Engineer: The target is a bacterial DUF2442 domain-containing protein: MQRSNTPPPDVKAVRITEKRLTFDLEDGRTISVPLACYPTLMLATPRERAHFEICHSSVHWPKLDCDISSDGLLRGAPEARKYAEKAWRNRCHPAPRLIPEMAGKA

The starting design is an 82-residue minibinder: PEPFGFAALFPGGPEGARALVRFAELAVDSAEDYFQPPNPLGREEQRDFLREMLLELLDAIPAASSSEAAREVVERIRRLLQ

This is the structural model for those sequences.
């Protein structure tokens, strides 16, 4: 509940390999974590992983609806299991689309 | 804790089994340094998360594939968790 007086460090660069997610931080630190701690990124295509936006202390992957903060990485927090499960369900069972009945009646 | 559900998430057949095995190979490669004695890397939360994932993969992979790649990655997981 306590408001932090130390803002999370800004992200300077992001690197993703098949095995690691790495943030270079503005304060000079580099933090590298197992990619397996972020199943949403592990299940993504290389193109999806490469499309990210850095905004201050957060990195956003718009195609994956995934946000990772420098503070989360520094704490060693893995991806919340419920978000990983949701990403897997969406990739395997896409949401129903409008107007499937018209197609079925032909 | 809730399972990851790998067996249900990958499609059946050879392509789904191959994808599951490839996912496991990447997971093991990613996790290796976090379990190796004498000085495993990382935090306990990360190792616990990875351990739960790897244990579920040990169950899912033999049910989906009998390939050499599947047996090899299963053995790597067993060794890593020992």
């Amino acid at each position: 509940m306590q408001r932090s007086n130390t803002p999370p460090p800004d992200v300077k660069a992001v690197r993703i390999t098949e095995k690691r997610l790495t943030f270079d931080l503005e304060d000079g630190r580099t933090i590298s974590v197992p990619l397996a701690c972020y199943p949403t990124l592990m299940l993504a295509t290389p193109r999806e992983r490469a499309h990210f936006e850095i905004c201050h202390s957060s990195v956003h992957w718009p195609k994956l609806d995934c946000d990772i903060s420098s503070d989360g990485l520094l704490r060693g927090a893995p991806e919340a299991r419920k978000y990983a499960e949701k990403a897997w369900r969406n990739r395997c069972h896409p949401a129903p689309r409008l107007i499937p009945e018209m197609a079925g009646k032909a | 804790p809730e399972p990851f559900g790998f067996a249900a998430l990958f499609p059946g057949g050879p392509e789904g089994a191959r994808a599951l095995v490839r996912f496991a190979e990447l997971a093991v490669d990613s996790a290796e340094d976090y379990f190796q004695p004498p000085n495993p890397l990382g935090r306990e939360e990360q190792r616990d998360f990875l351990r739960e994932m790897l244990l579920e993969l040990l169950d899912a992979i033999p049910a989906a594939s009998s390939s050499e790649a599947a047996r090899e990655v299963v053995e790597r997981i067993r060794r890593l968790l020992q």

How does it sit?

Analyst: All structures and binding effects here are computed, not measured. Binder S30, in helix 1, hydrogen-bonds to the backbone of target K19, L35 and A36. From helix 2, F49 and L50 cover target P34, A36, C37, P39 and P78. The binder's N-terminal loop lies against target R81 and W88.

Engineer: With that as the reference, what does L26A+F49E do?

Analyst: It is predicted to bind far more weakly, and has no reliable pose. Binder L26 touches target E18, while F49 covers target C37, P39 and P78. A carboxylate probably suits that nonpolar patch poorly, though the substitutions aren't separated.

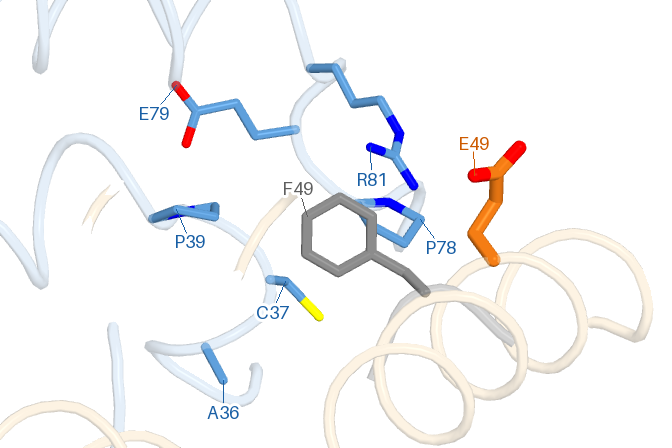
F49E near target C37, P39 and P78, with the old side chain gray, the new orange and target residues blue. Only one of the repeated predictions is pictured each time, with dashes for its possible hydrogen bonds; the discussion ignores those that don't recur across predictions.

Engineer: And E45N+L50Q?

Analyst: A much weaker binder is expected, with its placement uncertain. In the reference, E45 meets target P78 and L50 rests on target P34, A36 and C37. Glutamine may bury a polar amide without partners.

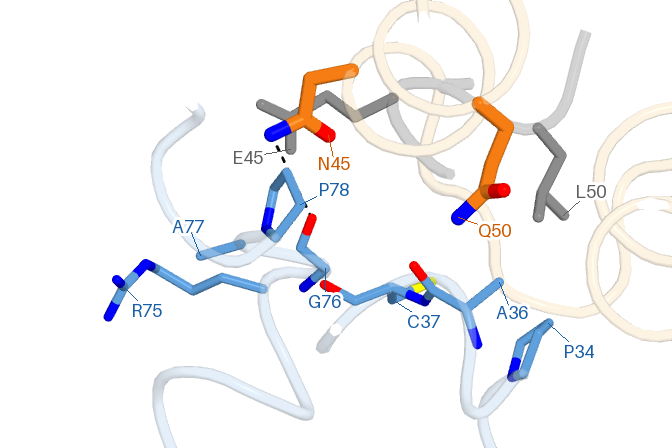
L50Q and E45N near target P34, A36, C37 and P78.

Engineer: What about D29R+P37N?

Analyst: This is predicted to bind more tightly and becomes the reference. Binder R29 keeps the aspartate's contact with target K19 and adds a salt bridge to target E18, plausibly contributing to the gain. Binder N37 grazes target R20, where proline has no stable contact, and binder D33 now meets target K19.

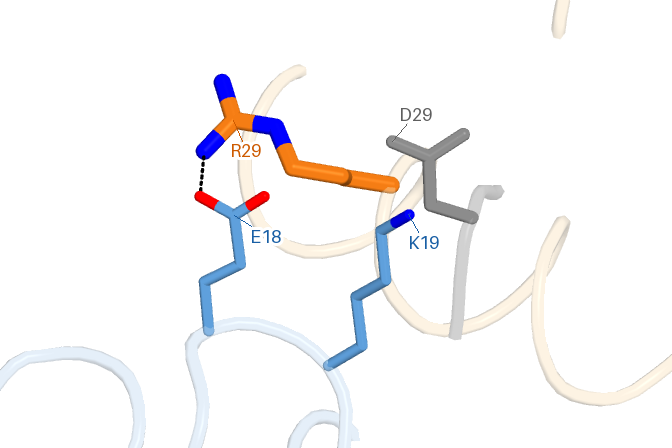
D29R beside target E18 and K19.

Engineer: How does L9D+N39S fare?

Analyst: It is expected to be a stronger binder, so both substitutions carry forward. Binder position 9 trades packing against target E85 and W88, and a backbone hydrogen bond to H93, for a salt bridge with target R89. Binder S39 only brushes target S32, losing asparagine's hydrogen bond, while N37's backbone gains one to target R20. The new polar pairings may outweigh the losses.

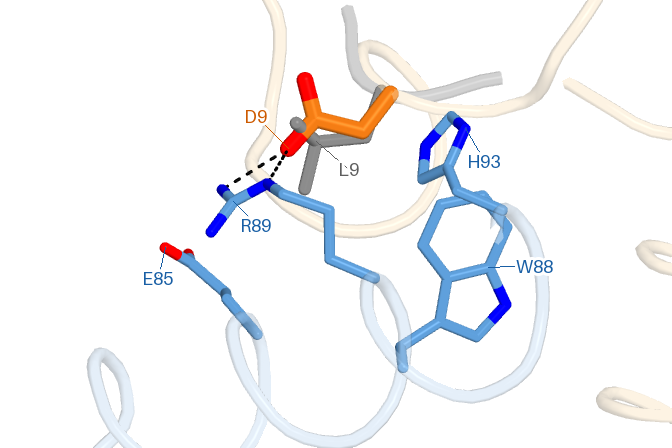
L9D among target E85, W88, R89 and H93.

Engineer: What follows from F6I+S30E?

Analyst: Predicted binding is far weaker, with no dependable pose. Binder F6 only skims target W88, whereas S30 bonds to the target backbone. Glutamate is probably too long there and cannot donate serine's hydrogen bond.

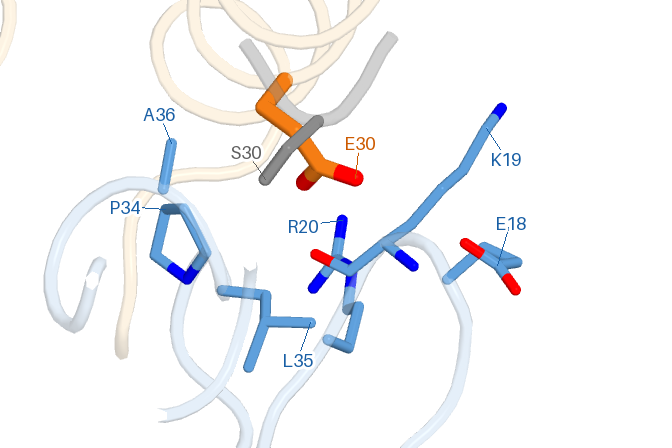
S30E near target K19, L35 and A36.

Engineer: And F23M+F49A?

Analyst: It is predicted to bind more weakly. Binder M23 retains target L43 and W88 but exchanges M42 for C92. Binder A49 reaches only target P78, losing C37 and P39. New contacts elsewhere apparently don't make up for the two aromatic rings.

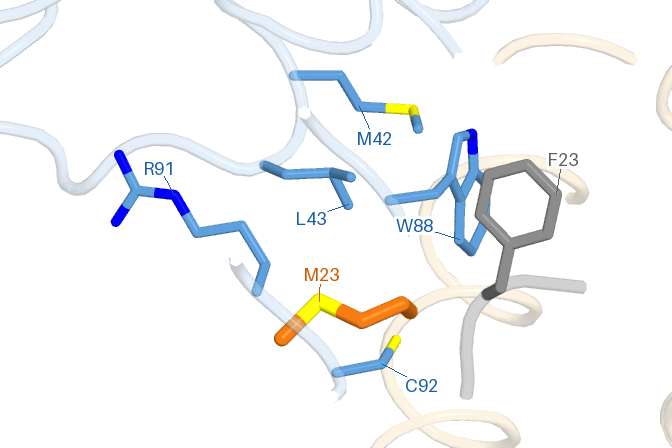
F23M among target M42, L43, W88 and C92.

Engineer: What does the step F10W+D33P give?

Analyst: Predicted binding is about unchanged, and the reference stays. Binder position 10 shifts from target W88 to C92. Proline gives up binder D33's contact with target K19 and salt bridge to R20, while binder F49 and E52 gain packing against target R81. These changes may offset one another.

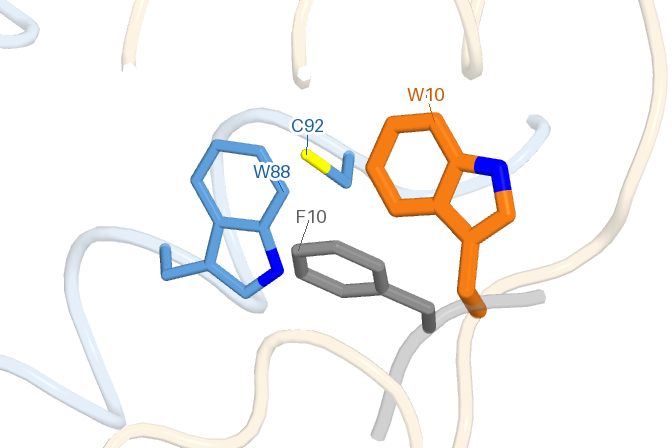
F10W beside target W88 and C92.

Engineer: How about S30Y+L50F?

Analyst: That is expected to be a far weaker binder. Tyrosine replaces serine's bonds to the backbone of target K19, L35 and A36 with one to E18's backbone. Binder F50 keeps target A36 and C37 but loses P34, and binder D33's salt bridge moves from target R20 to K19. Both sites may be too snug for rings.

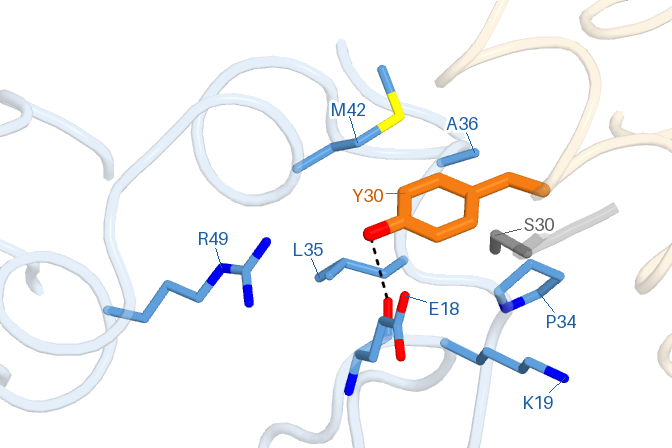
S30Y near target E18, K19, A36 and M42.

Engineer: And G42Y+F49V?

Analyst: It is predicted to bind much more weakly. Binder Y42 lies against target L74 and R75, where glycine only grazes R75 and G76. However, V49 loses target P39, and binder Q46 leaves target C37 and G76 for V33. Alanine at 49 also loses P39 with a milder outcome, so that loss alone doesn't explain the size of the drop.

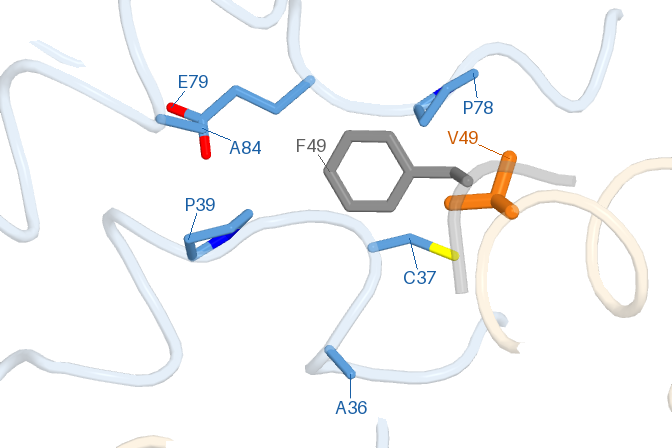
F49V near target C37, P39 and P78.

Engineer: What happens with N37Q+F49K?

Analyst: Far weaker binding is predicted, without a trustworthy pose. In the reference, N37's backbone bonds to target R20 and F49 covers the proline-rich patch. Lysine, like glutamate, probably pays for burying a charge there.

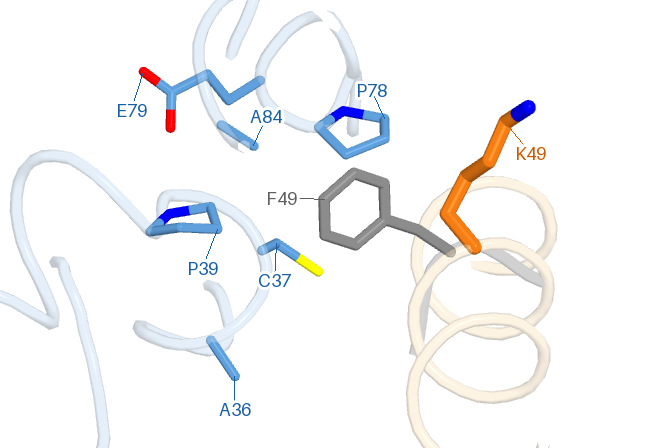
F49K overlaid on the earlier design's pose, near target C37, P39 and P78.

Engineer: What about G5N+D9V?

Analyst: A weaker binder is expected. Binder N5 loses glycine's faint contacts with target R81 and E85. V9 touches target W88 and R89 and bonds through its backbone to H93, but cannot form the R89 salt bridge, which may matter more.

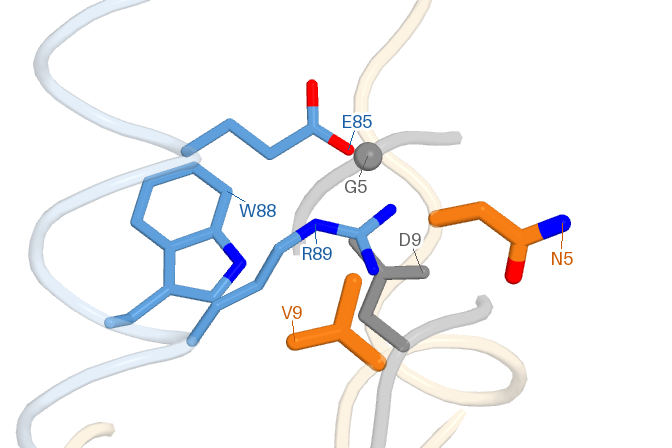
D9V and G5N near target E85, W88 and R89.

Engineer: And D9Q+S30E?

Analyst: This is predicted to bind far more weakly, and its position is unresolved. Glutamine removes the charge that pairs with target R89, and glutamate replaces the hydroxyl that grips the target backbone. Both S30E variants fare similarly, which implicates that substitution without isolating it.

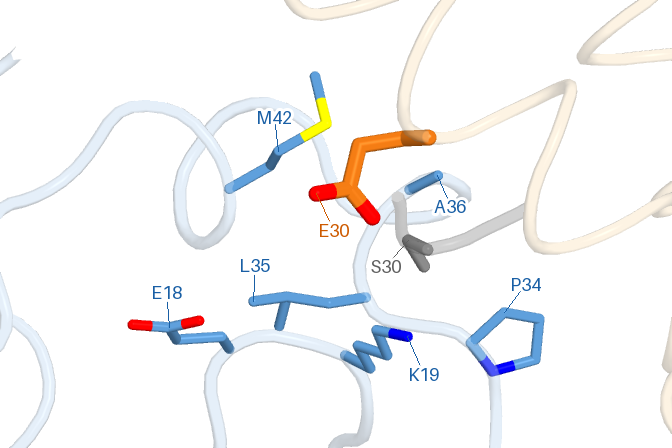
S30E beside target K19, L35, A36 and M42.

Engineer: How does G5D+D9L compare?

Analyst: It is expected to be a weaker binder. Binder D5 loses glycine's light contacts, and L9 rests against target E85, W88 and R89 without the salt bridge. As with valine, nonpolar packing seems a poor exchange for charge pairing, although position 5 changes both times.

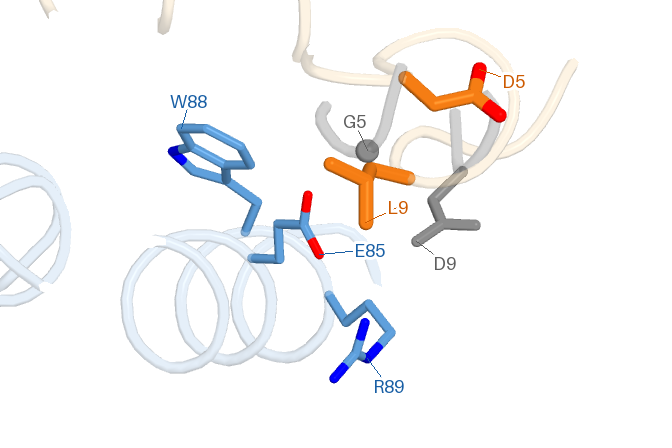
D9L and G5D near target E85, W88 and R89.

Engineer: What does F10E+G42S do?

Analyst: Much weaker binding is expected, and no clear pose emerges. In the reference, F10 leans on target W88 and G42 skims target R75 and G76. Losing aromatic packing or glycine's backbone freedom could be responsible.

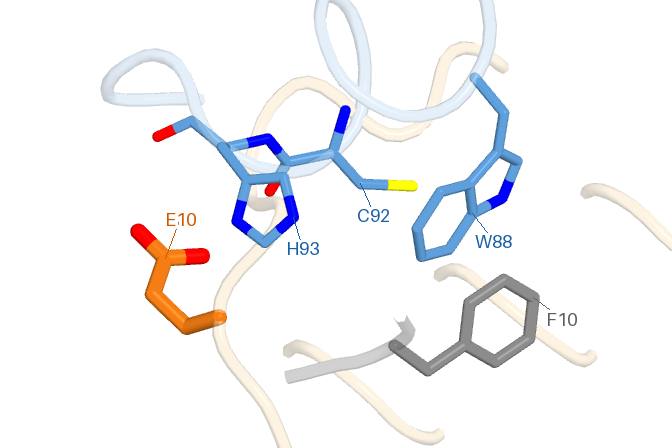
F10E overlaid on the earlier design's pose, near target W88, C92 and H93.

Engineer: And A27L+L41E?

Analyst: It is predicted to bind about as tightly, so the reference stands. Binder position 27 meets target M42 with either side chain. E41 only brushes target L74, R75 and G76, where leucine sits against L74, suggesting a tolerant edge.

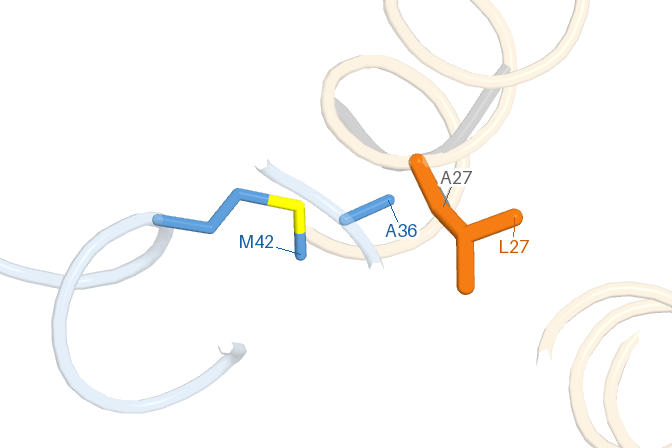
A27L beside target A36 and M42.

Engineer: What about E2P+P3L?

Analyst: It is predicted to bind more tightly and becomes the reference. Neither old residue holds a stable contact in the preceding reference. Now the backbones of binder P1 and P2 hydrogen-bond to target R81, L3 lies along that arginine, and F4 gains target P39 and W88. Proline may steady the terminus while leucine adds nonpolar surface.

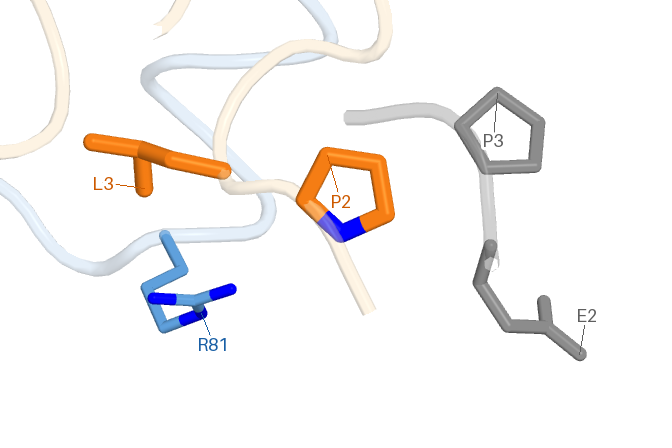
P3L and E2P beside target R81, with the old binder overlaid on the new pose.

Engineer: Which design is best overall?

Analyst: The one carrying E2P+P3L+L9D+D29R+P37N+N39S, predicted to bind far more tightly than the start, with a confidently modelled interface: PPLFGFAADFPGGPEGARALVRFAELAVRSAEDYFQNPSPLGREEQRDFLREMLLELLDAIPAASSSEAAREVVERIRRLLQ

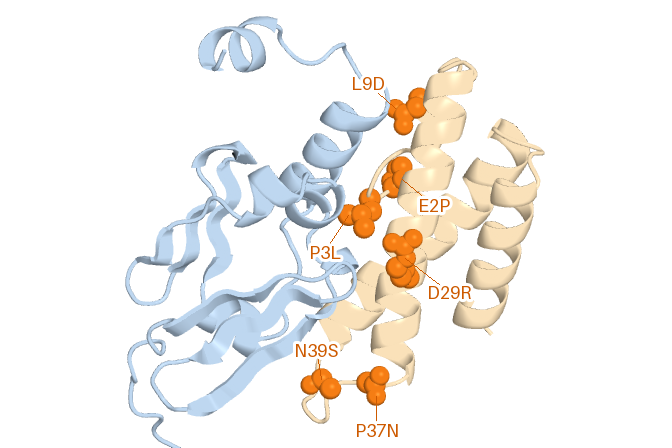
The final complex, with the target pale blue, the binder pale orange and side chains differing from the start as orange spheres.

Engineer: So what does this target want from a binder?

Analyst: The predictions favor a small hydrogen-bond donor at binder position 30, serine, against the backbone of target K19, L35 and A36. Around it they favor nonpolar cover: F49 on target C37, P39 and P78, L50 on target P34, A36 and C37, and F23 on target M42, L43 and W88.

At the edges, they favor binder R29 opposite target E18 and an N-terminus that wraps target R81 and W88. Aspartate at binder position 9 also looks preferable, though its salt bridge to target R89 isn't among the final design's contacts.

They argue against charged or small residues at binder position 49, long or bulky ones at 30, and polar or aromatic ones at 50. Because every step pairs substitutions, each single-position preference remains an inference.